# Self-test: a nanobody on a mercury-transport protein

The most distinctive residue of this site is a cysteine, set in a target loop that the binder's third CDR loop reaches. The target is the periplasmic component of a mercuric transport protein from Candidatus Thioglobus sp.; proteins of this family carry mercury ions on paired cysteines. The binder is a nanobody. Every structure and every binding outcome here is computed, not measured.

Target sequence: MLCMMLLVGGSAVALEKLKMVSLAVPTMNCAMCPITVSKSLMNIPGVQIVDAQLEEGIVQVSFNDQVTGIDAMTYATKMAGYPSYLIKE

Starting nanobody sequence: QVQLQESGGGLVQAGGSLRLSCKASGIIISNNHMTWYRQAPGKERELVALISTSGKARTVDSVKGRFTISRDNVQNTVYLEMNNLKPEDTAVYYCNAVRPGYGLDYWGQGTQVTVSS

Structure prediction before any mutation:
Amino acid sequence: MLCMMLLVGGSAVALEKLKMVSLAVPTMNCAMCPITVSKSLMNIPGVQIVDAQLEEGIVQVSFNDQVTGIDAMTYATKMAGYPSYLIKE
Amino acid sequence: QVQLQESGGGLVQAGGSLRLSCKASGIIISNNHMTWYRQAPGKERELVALISTSGKARTVDSVKGRFTISRDNVQNTVYLEMNNLKPEDTAVYYCNAVRPGYGLDYWGQGTQVTVSS
């Protein structure tokens, strides 16, 4: 078990710390809107995976909660023109 | 002509229940994300609940377990069932429709919900 904590190369250790949340982004009404939302979130240190789902009106974000949090994410999407809201699945 | 007409608001005592309706015409609600927002005096408008084109319903944490969004595709109507109402739920509630990928969104005029203690 100790070897799993020492995996240097950025994949296994980072995934163990990832949290996933869903944000409603109801203003995503255009085909390019998910790209803008995704870029705003990917610019945040600690955000690893962003899946903006136009057909669902949500974005799913995997992130390191020791580095960043929900407030940074909702601020980033708001500043990009896409206010977002933490939702429960 | 697209119209979203909200109804079902009113005055209710804390702990009470209301069901809001949003009757749509000129769109097919199952082709849209349907959203309930609310706006309290002096506050920004905020999302309360979303039902996606897939029919998946989602709510914000502050109303989870108390509010339920649903739709009736035959009646072309979206509902917000609100239970265990609190004074902080007092707001104008708005229905919104967004058709994904088409750059279109539509708003109702709102219905007042007032929860007294």

The cysteine is Cys30. Beside it, the target offers Asn29 and Pro26, the acidic Glu55 and Glu56 next to Leu54, and a tail running from Tyr85 to Glu89. In the starting model, CDR3 lies along Asn29, CDR2 faces the acids and the tail, and framework Glu44 pairs with target Lys78. Each step changes the reference, meaning the best design so far.

## Step 1

Q: Would one anticipate the Ser54Pro variant to bind the target less well than the reference, here the starting design?

A: Yes, weaker binding is predicted, and the reference stays. Ser54, in CDR2, hydrogen-bonds to target Glu56; Pro54 only rests against it. Nearby, binder Thr53 gains a hydrogen bond to Glu55, while Ser52 loses one to the backbone of Glu56. A likely reason is that proline's side chain cannot hydrogen-bond to the acid.

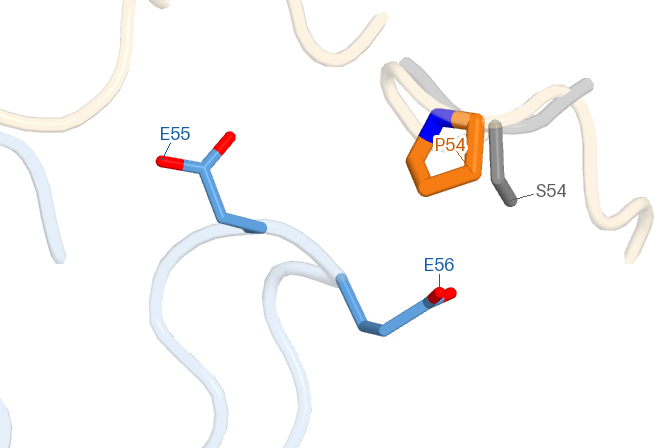
Ser54Pro in close-up beside target Glu55 and Glu56, with the old side chain gray, the new one orange and the target's residues blue. Here and below, any dashes link polar atoms that lie close in one sampled model; the discussion ignores those that don't recur across predictions.

## Step 2

Q: Does His33Leu strengthen how the binder holds onto the target?

A: Yes, binding is predicted to strengthen, and Leu33 joins the reference. His33, in CDR1, hydrogen-bonds to the backbone of target Leu54 and Gly57 and lies against Glu55, Glu56 and Gly57. Leu33 gives that up and packs on Pro26, while binder Leu50 gains contact with Ala24. Perhaps greasy contact repays the lost polar bonds, which include two from Ser52 and Thr53 to the target backbone.

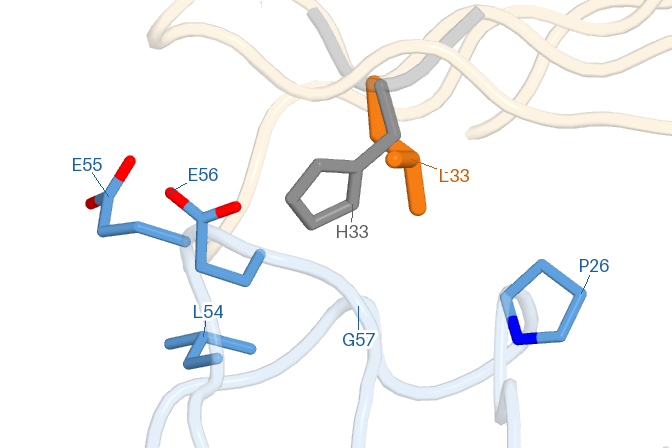
His33Leu in close-up, with target Pro26, Leu54, Glu55, Glu56 and Gly57.

## Step 3

Q: Evaluate Leu104Ile: better binder, worse binder, or equivalent?

A: Equivalent, by prediction, so the reference keeps Leu104. This CDR3 residue only grazes target Asn29, and isoleucine does the same. The two side chains are alike in size and greasiness, which probably explains the small effect.

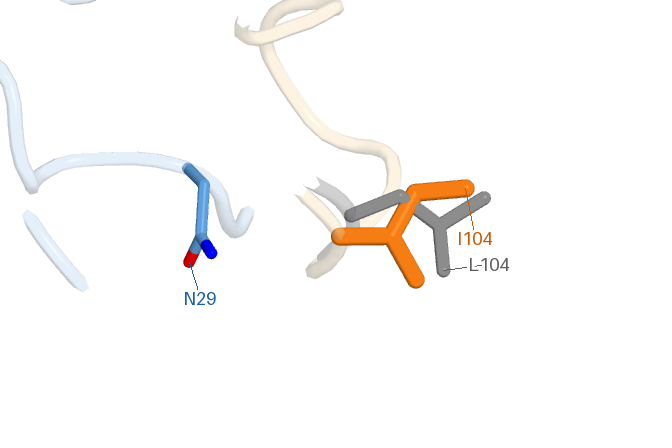
Leu104Ile in close-up, with target Asn29.

## Step 4

Q: Is this binder a worse binder after Ser54Asp/Arg58Tyr/Pro100Asp than the reference is?

A: Yes, it is predicted to bind far worse, and the reference stays. In the reference, Ser54 hydrogen-bonds to Glu56, Arg58 in CDR2 forms salt bridges with Glu56 and Glu89, and Pro100 in CDR3 packs on Leu54 and Glu55. The model finds no trustworthy placement for the variant, so its new contacts cannot be read. The charges offer a plausible reason: an arginine is lost and two acids are added near an acidic patch. The three mutations are not separated.

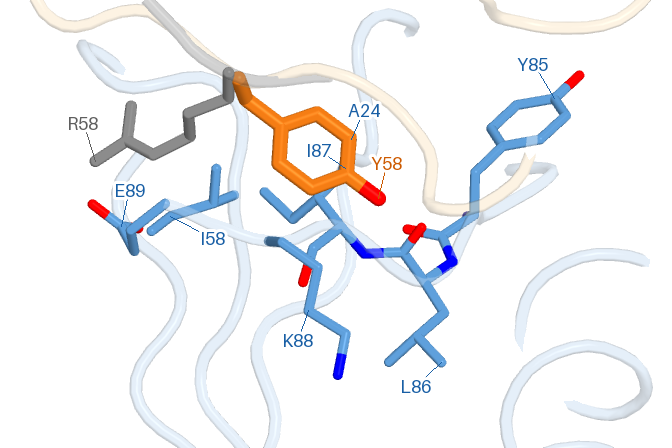
Arg58Tyr, with the variant laid onto the earlier design's pose, near target Ala24, Ile58, Tyr85, Leu86, Ile87, Lys88 and Glu89.

## Step 5

Q: If you have time, could you check for me whether Pro100Gly/Gly101Tyr/Tyr102Phe gives the target a stronger partner than the reference?

A: No, a weaker one is predicted, and the reference stays. All three sit in CDR3. Pro100 loses its packing on Leu54 and Glu55, and positions 101 and 102 lose their backbone hydrogen bonds with Asn29. Tyr101 gains contact with Ala31. One new aromatic contact probably does not repay those losses, though no single mutation can be blamed.

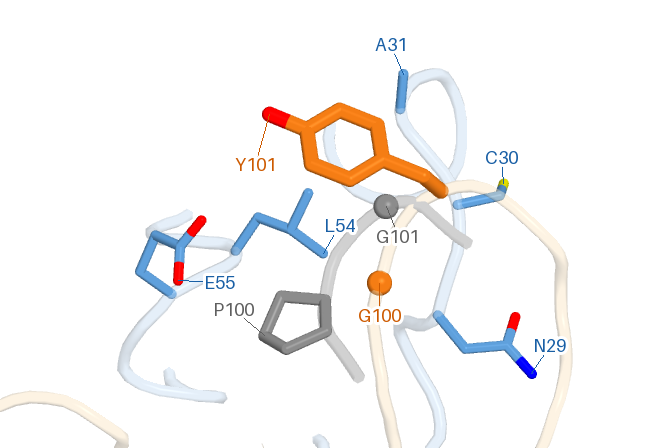
Pro100Gly and Gly101Tyr in close-up, with target Asn29, Cys30, Ala31, Leu54 and Glu55.

## Step 6

Q: Would one anticipate the Leu33Asp/Ser52Asp/Arg58Met variant to bind the target less well than the reference?

A: Yes, far weaker binding is predicted, and the reference stays. Leu33 packs on Pro26, Ser52 in CDR2 hydrogen-bonds to Glu56, and Arg58 bridges Glu56 and Glu89. No reliable pose emerges for the variant. Repulsion is a reasonable inference, since two new acids arrive and a positive charge leaves, close to target glutamates.

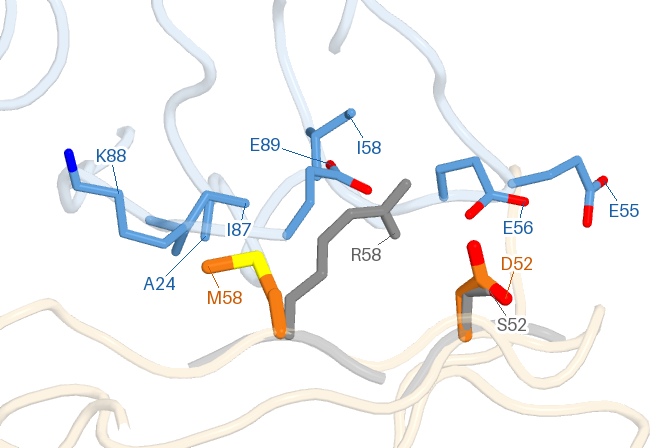
Ser52Asp and Arg58Met, with the variant laid onto the earlier design's pose, near target Glu55, Glu56, Ile87 and Glu89.

## Step 7

Q: Does Gly101Lys strengthen how the binder holds onto the target?

A: No, binding is predicted to get much weaker, and the reference stays. Yet the backbone hydrogen bond between position 101 and Asn29 survives, and Lys101 even packs on Leu54. The contacts therefore do not explain the drop. A long, charged side chain may simply be costly where glycine had none.

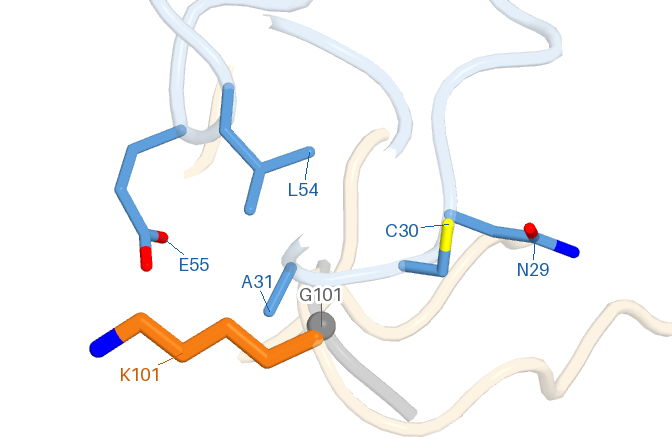
Gly101Lys in close-up, with target Asn29, Cys30, Ala31, Leu54 and Glu55.

## Step 8

Q: Evaluate Thr59Glu: better binder, worse binder, or equivalent?

A: Equivalent, by prediction, so the reference keeps Thr59. At this CDR2 position threonine lightly touches Ile87 and Lys88, and Glu59 touches only Ile87. Binder Lys56 also loses its salt bridge with Glu89. Position 59 touches the target so little that a small effect is unsurprising, but nothing visible offsets the lost bridge.

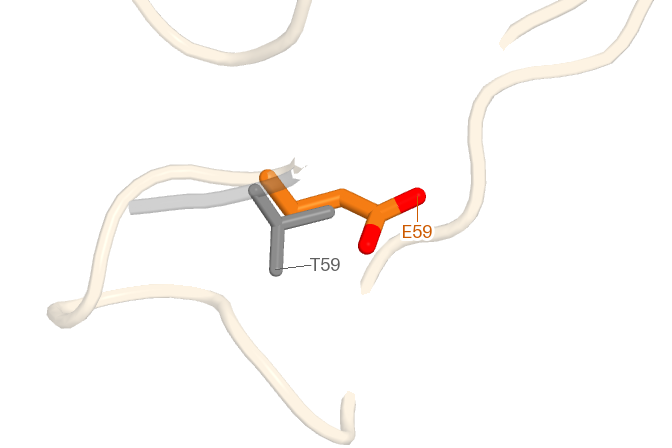
Thr59Glu in close-up, with no target residue close enough to be drawn.

## Step 9

Q: Is this binder a worse binder after Ile28Thr/Thr59Glu/Leu104Ile than the reference is?

A: No, it is predicted to bind better, and all three mutations join the reference. Position 28, in CDR1, has no steady target contact before or after. Glu59 and Ile104 touch the target as lightly as they do alone, and the Lys56 bridge to Glu89 is again lost. Framework Lys64 gains a hydrogen bond to the backbone of Lys88. Since Thr59Glu and Leu104Ile are each neutral alone, the gain may come from Ile28Thr or from the combination; the contacts do not settle it.

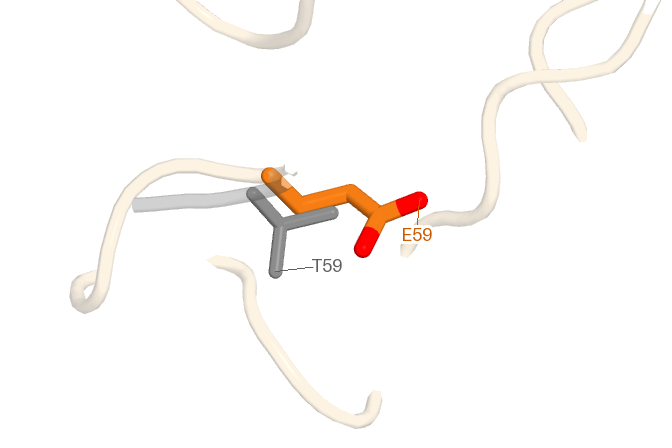
Thr59Glu in close-up, here alongside Ile28Thr and Leu104Ile, with no target residue close enough to be drawn.

## Step 10

Q: If you have time, could you check for me whether Asn31Ser/Asn32Tyr/Val98Ile gives the target a stronger partner than the reference?

A: Yes, a stronger partner is predicted, and all three mutations join the reference. Positions 31 and 32, in CDR1, make no steady target contact either way. In CDR3, Val98 packs on Asn29, while Ile98 reaches Pro26 too. Framework Asp61 gains contact with Leu86, and Leu33 eases off Pro26. Isoleucine's larger greasy surface may help, but the mutations are not tested apart.

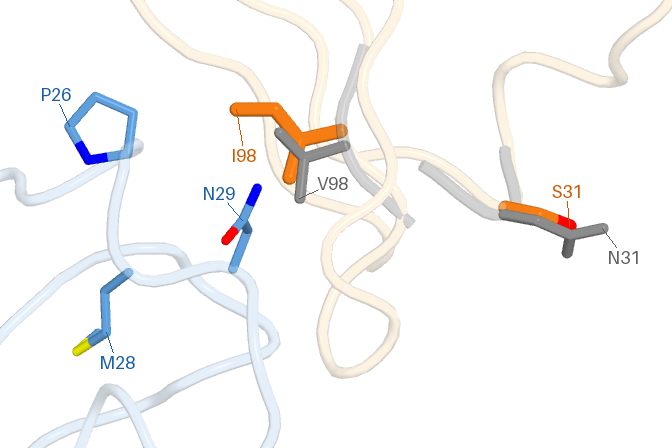
Val98Ile and Asn31Ser in close-up, with target Pro26, Met28 and Asn29.

## Step 11

Q: Would one anticipate the Leu33Val/Ser52Ile/Arg99Thr variant to bind the target less well than the reference?

A: Yes, far weaker binding is predicted, and the reference stays. Leu33 now only brushes Pro26, Glu56 and Gly57, and Arg99 in CDR3 brushes Asn29; Ser52 still hydrogen-bonds to Glu56. The variant has no dependable pose to inspect. Ile52 cannot make that side-chain hydrogen bond, which may be part of the cost.

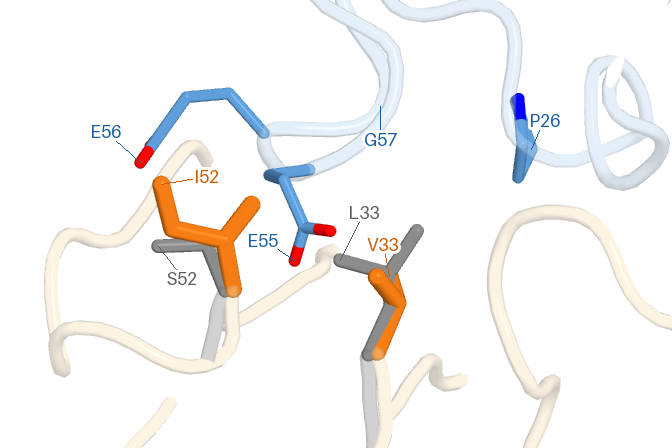
Leu33Val and Ser52Ile, with the variant laid onto the earlier design's pose, near target Pro26, Glu55, Glu56 and Gly57.

## Step 12

Q: Does Ile98Met/Pro100Leu/Ile104Thr strengthen how the binder holds onto the target?

A: No, binding is predicted to get much weaker, and the reference stays. Met98 keeps Asn29 but loses Pro26, Leu100 still packs on Leu54 and Glu55, and Thr104 loses its light touch on Asn29. These modest changes hardly account for so large a drop; lost greasy contact is at most a partial reason.

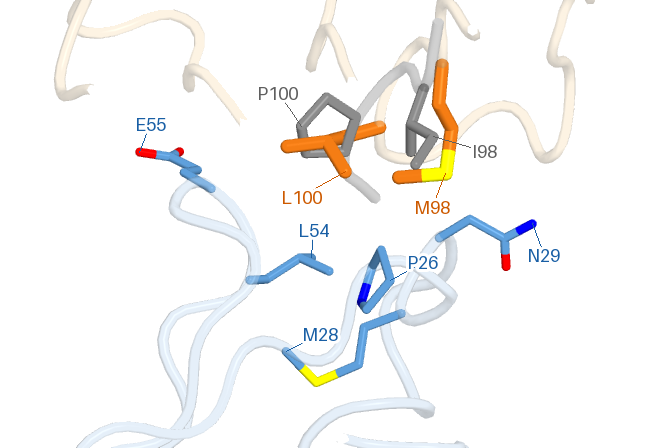
Ile98Met and Pro100Leu in close-up, with target Pro26, Met28, Asn29, Leu54 and Glu55.

## Step 13

Q: Evaluate Leu33Phe/Ser54Tyr/Gly103Asp: better binder, worse binder, or equivalent?

A: Worse binder, by a wide predicted margin, and the reference stays. Ser54 hydrogen-bonds to Glu56, and Gly103 in CDR3 makes a backbone hydrogen bond with Asn29. The variant's placement is too uncertain to read. All three new side chains are larger, so crowding is a fair guess, with the blame unassigned.

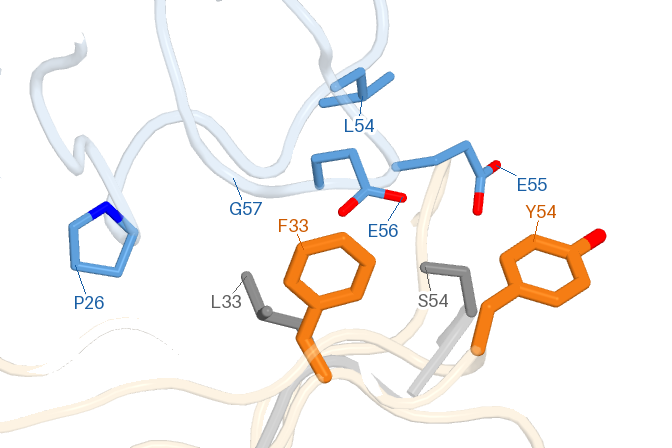
Leu33Phe and Ser54Tyr, with the variant laid onto the earlier design's pose, near target Pro26, Leu54, Glu55, Glu56 and Gly57.

## Step 14

Q: Is this binder a worse binder after Thr53Tyr/Tyr102Leu/Gly103Ser than the reference is?

A: Yes, it is predicted to bind far worse, and the reference stays. Tyr53, in CDR2, packs on Glu55, which Thr53 only grazed. Positions 102 and 103 keep their backbone hydrogen bonds with Asn29. The listed contacts look intact or improved, so they leave the loss unexplained.

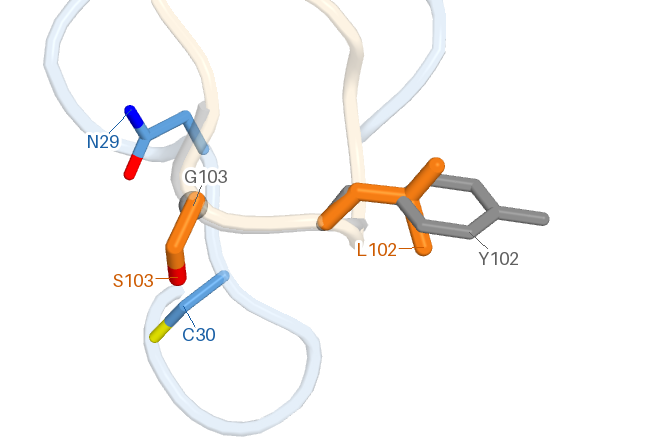
Tyr102Leu and Gly103Ser in close-up, with target Asn29 and Cys30.

## Step 15

Q: If you have time, could you check for me whether Ser31Arg/Arg58Tyr/Pro100Val gives the target a stronger partner than the reference?

A: No, a far weaker one is predicted, and the reference stays. Ser31 has no steady contact to lose, but Arg58 bridges Glu56 and Glu89, and Pro100 packs on Leu54 and Glu55. The variant yields no pose worth trusting. Tyrosine's lack of positive charge at 58 is a likely contributor.

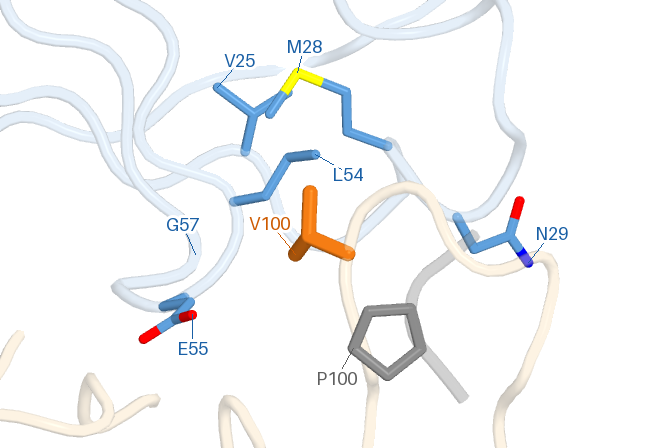
Pro100Val in close-up, with target Val25, Asn29, Leu54, Glu55 and Gly57.

## Step 16

Q: Would one anticipate the Thr53Glu/Arg99Trp/Gly103Ile variant to bind the target less well than the reference?

A: Yes, far weaker binding is predicted, and the reference stays. Thr53 and Arg99 touch Glu55 and Asn29 only lightly, whereas Gly103 holds Asn29 through its backbone. Again the model commits to no clear pose. Glu53 would put like charge near Glu55, one possible reason among several.

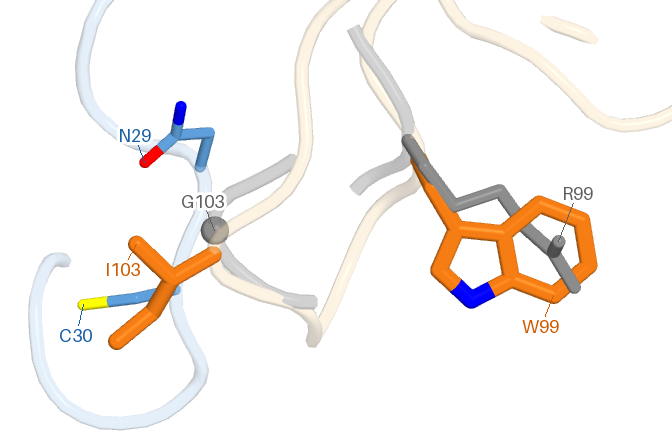
Arg99Trp and Gly103Ile in close-up, with target Asn29 and Cys30.

## Step 17

Q: Does Lys56Thr/Glu59Ser/Ile104Lys strengthen how the binder holds onto the target?

A: No, binding is predicted to get much weaker, and the reference stays. Ser59 gains a backbone hydrogen bond with Lys88, and Lys64 packs there too. However, Asp61 loses its salt bridge and packing with Lys88, and Ile98 loses Pro26. The lost charge pair may outweigh the gains, but the three mutations are not separated.

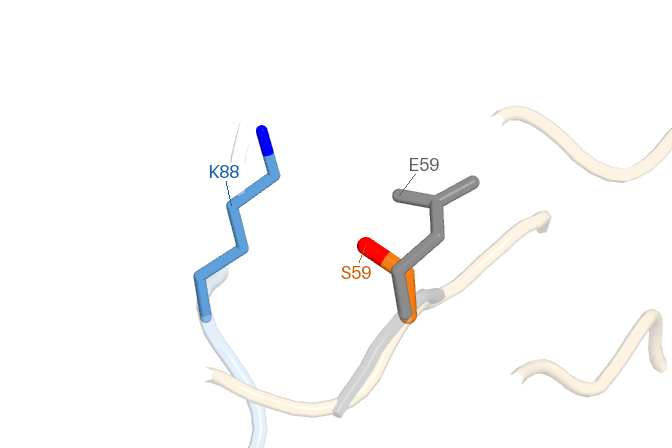
Glu59Ser in close-up, with target Lys88.

## The final design

The overall best is the design reached in step 10, predicted to bind far better than the start. It carries Ile28Thr, Asn31Ser, Asn32Tyr, His33Leu, Thr59Glu, Val98Ile and Leu104Ile.

Final nanobody sequence: QVQLQESGGGLVQAGGSLRLSCKASGITISSYLMTWYRQAPGKERELVALISTSGKAREVDSVKGRFTISRDNVQNTVYLEMNNLKPEDTAVYYCNAIRPGYGIDYWGQGTQVTVSS

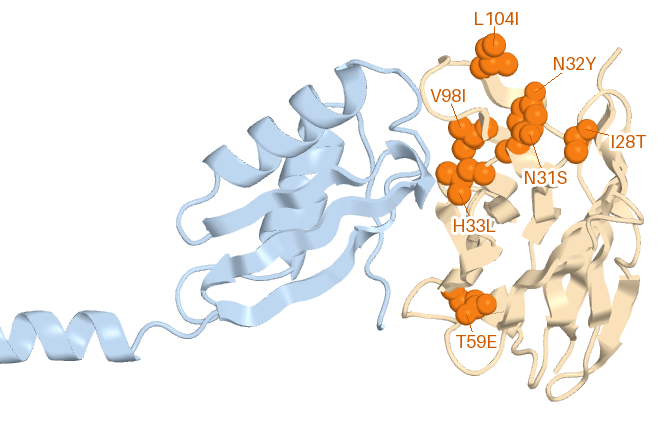
The whole final complex, with the target pale blue, the binder pale orange, and the side chains that differ from the start as orange spheres.

## What this target wants from a binder

The predictions favor complementary charge on the CDR2 side. Arg58 faces Glu56 and Glu89, and every variant lacking it fares far worse, though always with other mutations present. Small, polar Ser52 and Ser54 suit Glu56; only Ser54Pro is tested alone, and it weakens predicted binding. In the framework, Glu44 pairs with Lys78 and Asp61 with Lys88, so both are worth keeping, although neither is mutated here.

On the CDR3 side, Gly101, Tyr102 and Gly103 hold Asn29 through their backbones. Position 101 favors glycine: lysine alone is predicted to be far worse. Pro100 packs on Leu54 and Glu55, and none of its replacements, all tested in combinations, helps. Position 98 appears to favor a branched, greasy side chain that reaches Pro26 and Asn29.

At position 33, leucine is predicted to beat histidine, while aspartate, valine and phenylalanine appear only in losing combinations. Positions 59 and 104 tolerate the single swaps tried, threonine to glutamate and leucine to isoleucine. What the predictions advise against is bulk at Gly101 and, less certainly because the evidence comes from combinations, loss of Arg58 and added acid facing Glu55 and Glu56. Preserved contacts alone are no guarantee, as steps 7 and 14 show.